# Editing a minibinder against a bacterial glyoxalase/bleomycin resistance protein/dioxygenase

The target was a bacterial glyoxalase/bleomycin resistance protein/dioxygenase.

Target sequence: MKRFHVHMSVENLQENIRFYSALFGVEPTVTKNDYAKWMLDDPYINFAISATGAKPGLDHVGIQVDSDEALNEMNDRLVRADVPASEQKNAQCCYASSNKYWTVDPQGIAWEAFHSLKTIPIFGKDTSIPAKSESCCAG

Starting binder sequence: WNSKEIMANLAQLIKTLEPLMKRFEKAIEEDGEPFYKELLEIMRSLYKMLKAAFEKMEKKKKKNN

All structures and outcomes described here were predicted computationally, and binding was never measured.

## 1. N9L+L13W+M43K+M49Y

The variant N9L+L13W+M43K+M49Y ranked far lower than the starting design, which remained the current lead. In the binder's first helix, Asn9 had rested against target Met8, and Leu13 against target Val6 and Phe47. In its second, Met43 had met target Phe4, and Met49 target Leu23, Phe24 and Pro43. The variant could not be placed reliably. Larger rings or a new charge may have disrupted this nonpolar packing.

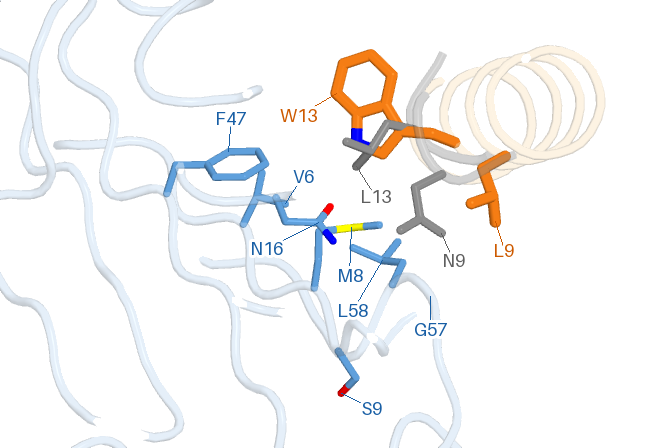
L13W and N9L overlaid on the earlier pose, with old side chains gray, new ones orange, and target residues including Val6, Met8 and Phe47 blue. Here and below, any dashes link polar atoms that lie close in one sampled model; the description keeps to bonds found in a majority of the models.

## 2. L13D+F35L+L39R+M57L

With L13D+F35L+L39R+M57L, the design ranked far lower. Binder Phe35 had nestled among target Lys2, Ile63, Met74 and Arg77, while binder Leu39 and Met57 had touched target Ile63 and Phe19, respectively. No dependable binding mode emerged. Burying a charge is costly, so the charged replacements for two interface leucines were plausible causes.

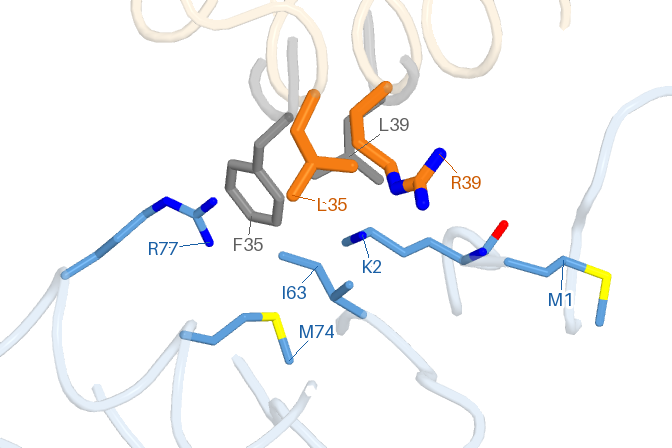
F35L and L39R overlaid on the earlier pose, near target Lys2, Ile63, Met74 and Arg77.

## 3. E33G+I42M

E33G+I42M ranked about level with the current lead and was not kept. In the binder's second helix, Ile42 had contacted target Phe4 and Tyr44, and the longer methionine also reached target Lys2 and Arg3. Glycine in the connecting loop gave up a glancing contact with target Arg77. The wider reach brought no net benefit.

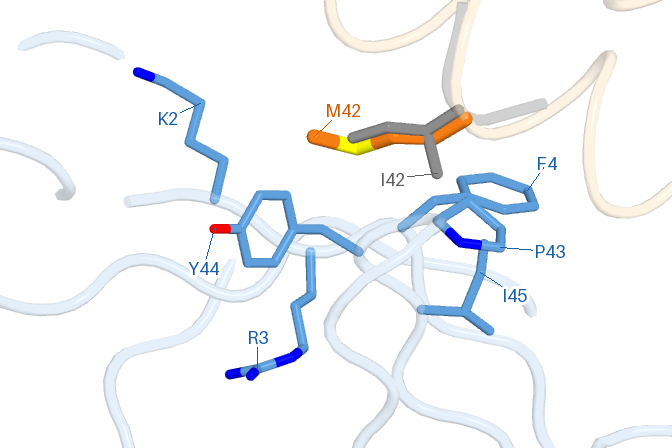
I42M beside target Lys2, Arg3, Phe4 and Tyr44.

## 4. N9Y+I42T

The pair N9Y+I42T ranked far lower. Its placement was too uncertain to assign contacts. Tyrosine may have been too large for the site beside target Met8, and the small, polar threonine may have covered target Phe4 and Tyr44 poorly.

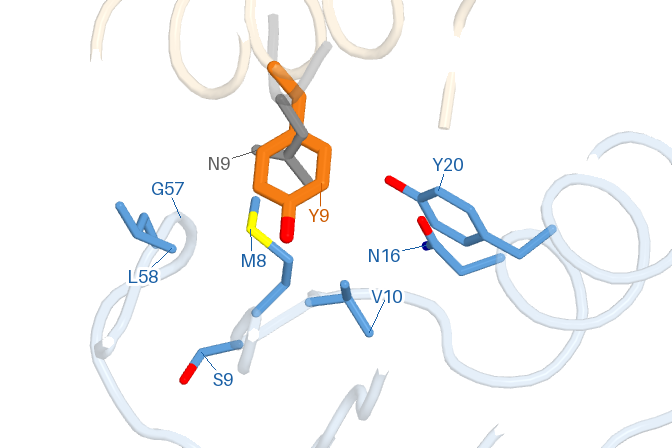
N9Y overlaid on the earlier pose, near target Met8, Asn16 and Tyr20.

## 5. W1F+R23M+L46F+L50I

W1F+R23M+L46F+L50I ranked higher and became the current lead. Binder Leu46 had touched target Phe4 and Ile45, whereas phenylalanine lay against target Phe24, Ile45 and Phe47. A ring plausibly suited these aromatic neighbors, although its contribution was not isolated.

Binder Phe1 retained target Arg18 and Phe19 but lost Glu15. Binder Met23 gave up arginine's contacts with target Pro106 and Gln107, including a hydrogen bond, and binder Ile50 only grazed target Leu23, as leucine had.

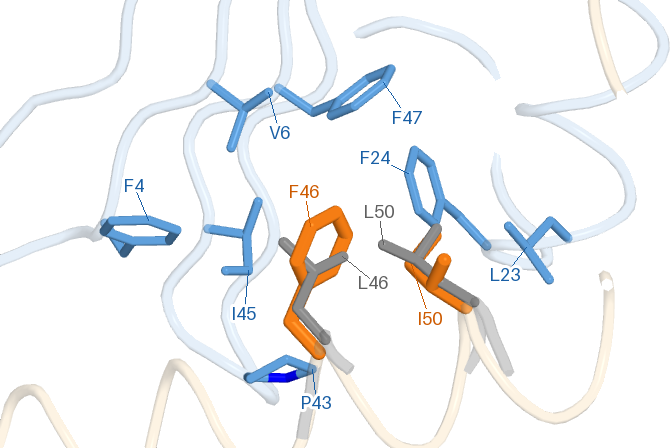
L46F and L50I among target Leu23, Phe24, Ile45 and Phe47.

## 6. Q12I+L39V

The ranking hardly moved with Q12I+L39V, and the current lead stayed. In the binder's first helix, Gln12 had hydrogen-bonded to the backbone of target Leu58, a residue that isoleucine only brushed. Binder Val39 still reached target Ile63. The hydrogen bond therefore appeared dispensable.

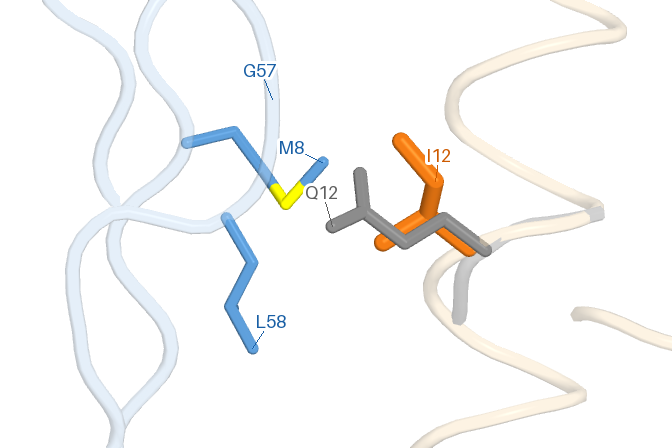
Q12I beside target Met8, Gly57 and Leu58.

## 7. L20T+L39M

L20T+L39M ranked higher, and both edits were carried forward. In the binder's first helix, Thr20 preserved leucine's contact with target Trp111 and added a hydrogen bond to target Gln107. Binder Met39 extended beyond target Ile63 to Lys2 and Phe4, and binder Glu33 gained a salt bridge to target Arg80. Either the added polar contacts or methionine's flexible reach could have helped.

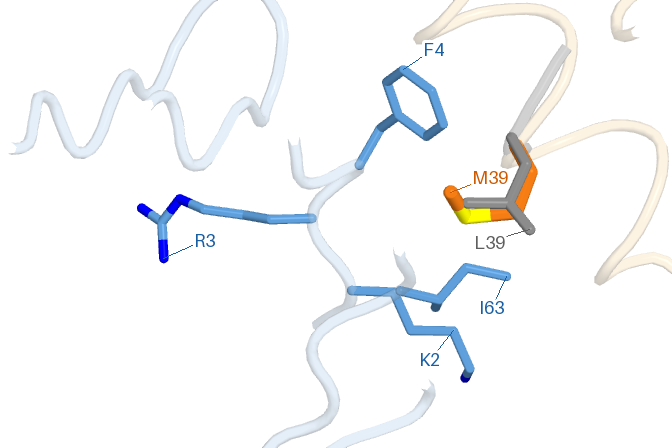
L39M beside target Lys2, Phe4 and Ile63.

## 8. L10E+F46Y

L10E+F46Y ranked lower than the current lead. In the binder's first helix, Glu10 kept leucine's contact with target Phe19 and hydrogen-bonded to target Tyr20. Binder Tyr46 gained target Phe4 and Val6 but lost Phe47. Both edits put polar groups into largely nonpolar surroundings, where the cost of shedding water may have outweighed the new bond.

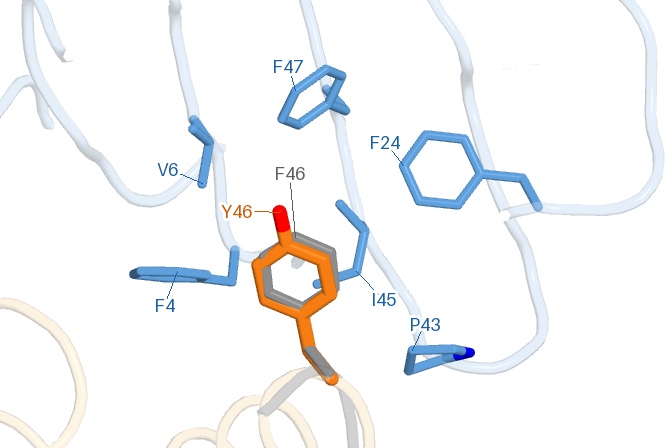
F46Y among target Phe4, Val6, Phe24, Ile45 and Phe47.

## 9. E5I+A53L

The variant carrying E5I+A53L ranked lower. Early in the binder's first helix, Glu5 had hydrogen-bonded to target Asn16 and the backbone of target Glu11; isoleucine made no lasting contact. In the second helix, binder Leu53 touched target Phe19 as well as Leu23, but binder Leu10 and Met57 lost their hold on that phenylalanine. The larger side chain may have displaced its neighbors.

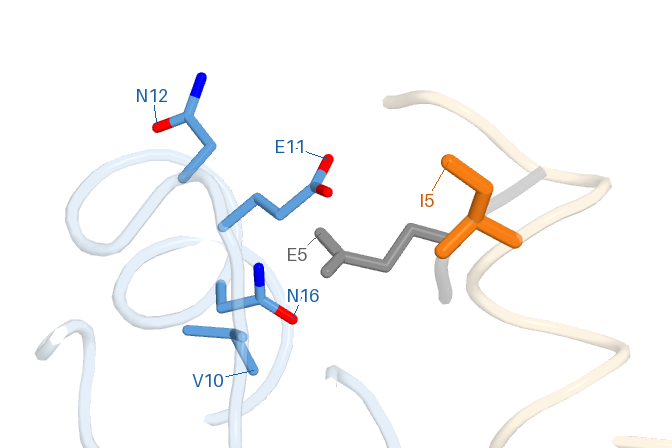
E5I near target Val10, Glu11 and Asn16.

## 10. F1V+I50W

F1V+I50W lowered the ranking. At the binder's N-terminus, valine lost the packing against target Arg18 and Phe19. Binder Trp50 reached target Tyr20, Leu23, Phe24 and Phe47, where isoleucine had scarcely made contact. The lost packing or crowding by the large ring might have been responsible, but the contacts did not settle which.

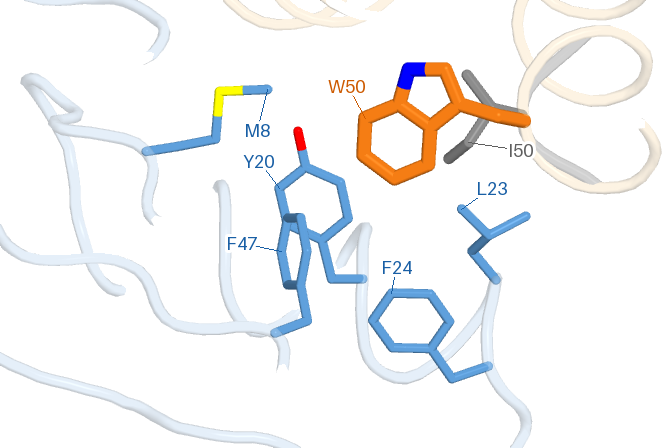
I50W among target Tyr20, Leu23, Phe24 and Phe47.

## 11. N9T+Q12V

N9T+Q12V ranked about the same and was set aside. Binder Thr9 stayed against target Met8 and hydrogen-bonded to target Tyr20. Binder Val12 touched target Met8 and Leu58 without glutamine's backbone bond. Together with variants 1 and 4, this suggested that binder position 9 suited small polar side chains.

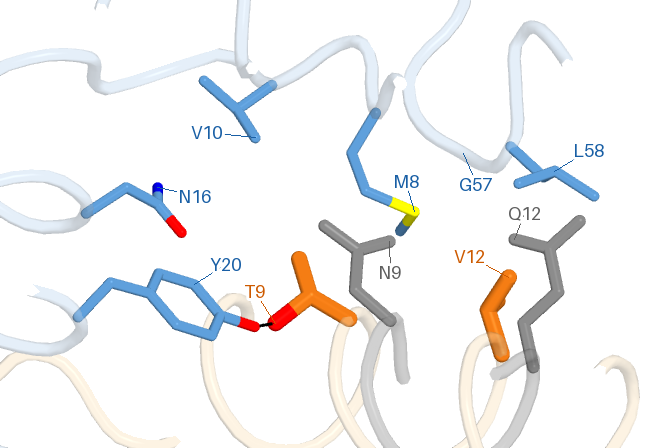
N9T and Q12V beside target Met8, Tyr20 and Leu58.

## 12. E5L+K15E+E33P+M49R

The combination E5L+K15E+E33P+M49R ranked lower. Binder Leu5 lost glutamate's hydrogen bonds, and binder Pro33 could not form the salt bridges to target Arg77 and Arg80. Binder Arg49 traded packing against target Leu23 and Phe24 for a hydrogen bond to the backbone of target Asp42. Any of these losses could have mattered, while binder position 15 only skimmed target Gln107 before and after.

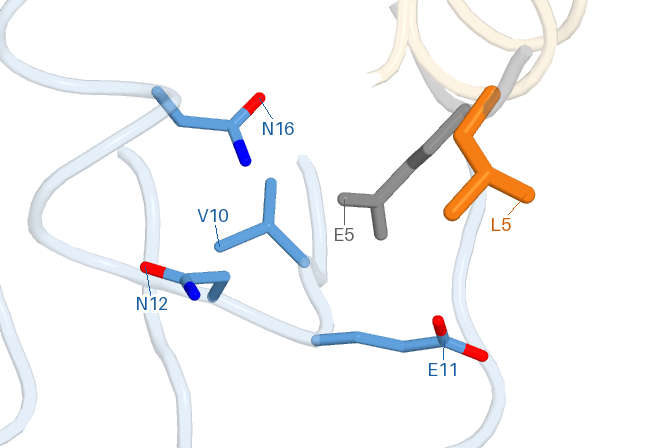
E5L near target Val10, Glu11 and Asn16.

## 13. P19N+E33D

P19N+E33D ranked higher and took over as the current lead. In the binder's first helix, Asn19 touched target Gln107 as proline had, and binder Asp33 kept the salt bridges to target Arg77 and Arg80. These unchanged partners did not explain the gain, though removing proline may have relaxed the helix. Elsewhere, binder Leu10 reached target Tyr20 and binder Phe46 reached target Pro43, while binder Glu5 lost its hydrogen bonds, which thus seemed inessential.

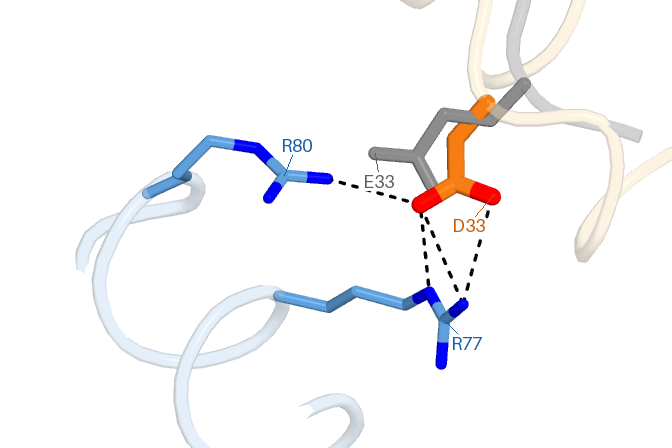
E33D beside target Arg77 and Arg80.

## 14. F24Y+M39F+I42M+S45L

With F24Y+M39F+I42M+S45L, the design ranked lower. Binder Tyr24, late in the first helix, lost phenylalanine's contact with target Trp111, which binder Phe39 now touched. Binder Met42 added target Arg3 and Phe4, and binder Leu45 remained against target Pro43. Binder Phe46 also parted from target Phe24, so the added bulk may have disturbed the existing fit.

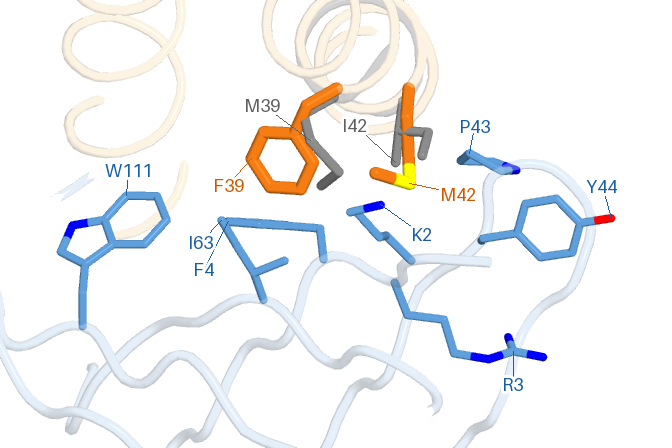
I42M and M39F among target Phe4, Tyr44, Ile63 and Trp111.

## 15. F1D+F46M

F1D+F46M left the ranking essentially unchanged and was not adopted. Binder Asp1 made no persistent contact, suggesting that the terminal ring was optional and casting more suspicion on I50W in variant 10. Binder Met46 kept target Ile45 and Phe47 while exchanging target Phe24 and Pro43 for Phe4 and Val6. A flexible nonpolar chain apparently could replace the ring there.

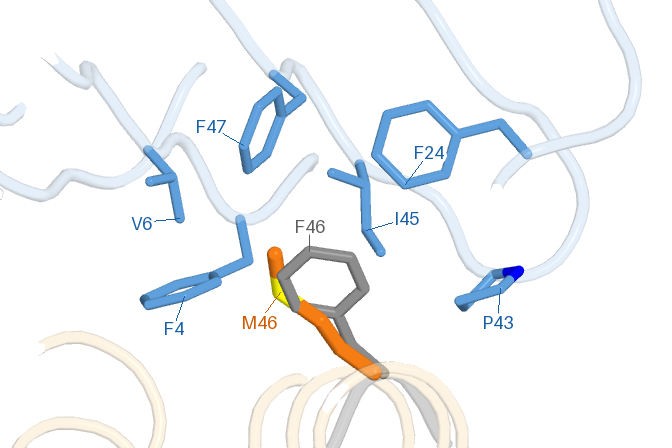
F46M among target Phe4, Val6, Ile45 and Phe47.

## 16. Q12E+Y36D

Q12E+Y36D ranked lower. Binder Glu12 preserved glutamine's contacts with target Leu58. In the binder's second helix, Asp36 formed a salt bridge to target Arg77, which tyrosine had only brushed, but binder Asp31 and Asp33 lost theirs to target Arg80. Another carboxylate may have unsettled an already acidic region.

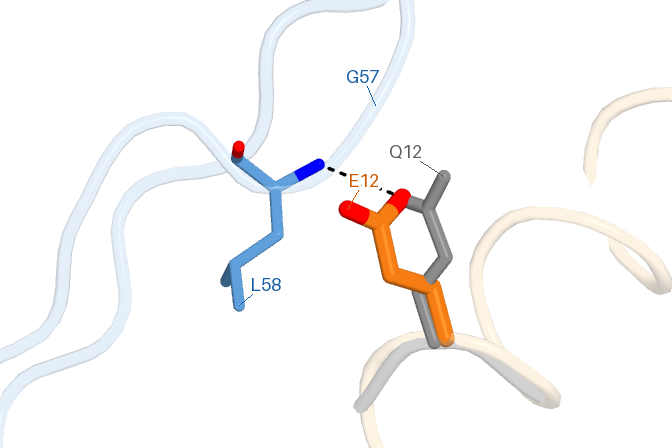
Q12E beside target Gly57 and Leu58.

## 17. Q12E+F54Y

Q12E+F54Y ranked about level with the current lead, which was retained. Binder Glu12 again held the backbone of target Leu58, and neither ring at position 54 in the binder's second helix engaged the target consistently. Because Q12E was tolerated here, Y36D was the likelier cause of the preceding decline.

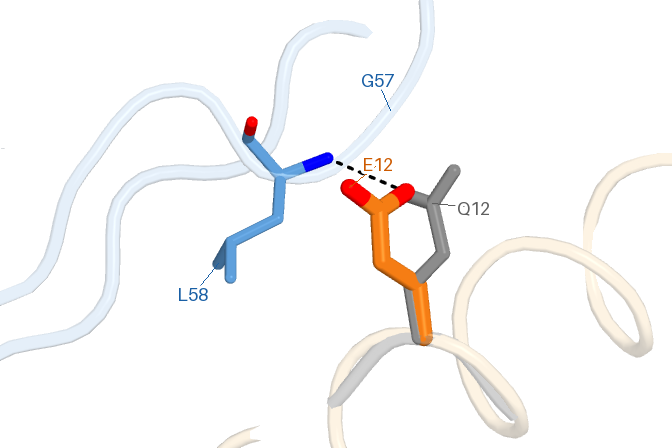
Q12E with target Gly57 and Leu58.

## What the predictions favored

The best design was variant 13, which ranked far higher than the start and carried W1F+P19N+L20T+R23M+E33D+L39M+L46F+L50I.

Final binder sequence: FNSKEIMANLAQLIKTLENTMKMFEKAIEEDGDPFYKEMLEIMRSFYKMIKAAFEKMEKKKKKNN

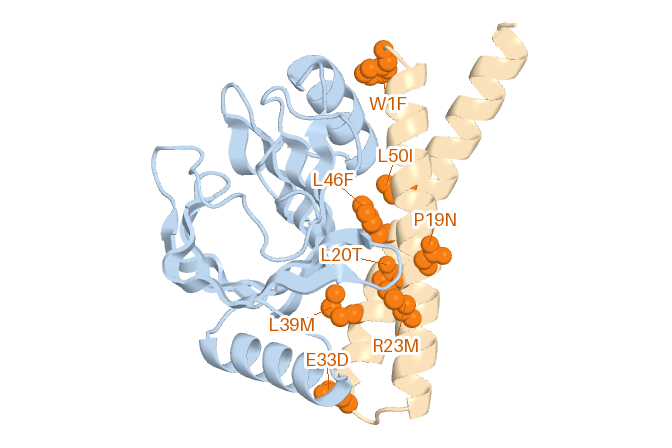
The final complex, with the target pale blue, the binder pale orange, and side chains that differ from the start as orange spheres.

The predictions favored a broad nonpolar face spanning both helices. On the first, binder Ile6 and Leu10 covered target Phe19, binder Leu13 met target Val6 and Met8, and binder Thr20 and Phe24 met target Trp111. On the second, binder Phe35, Met39 and Met43 covered the region around target Ile63 and Phe4, binder Ile42 met target Tyr44, and binder Phe46 and Met49 shared target Phe24. Binder position 46 accepted phenylalanine or methionine, and position 39 accepted leucine, valine or methionine.

Among the binder's polar positions, the predictions favored a small side chain at 9 and acidic loop residues at 31 and 33 facing target Arg77 and Arg80. Position 12 was permissive, whereas both variants with a nonpolar residue at 5 ranked lower.

The predictions disfavored variants with charges at binder positions 10, 13, 39, 43 or 49, extra bulk at 9, 13, 50 or 53, or another acid at 36. Because every variant combined edits, these preferences remained inferences, and added contacts alone did not reliably raise a design's rank.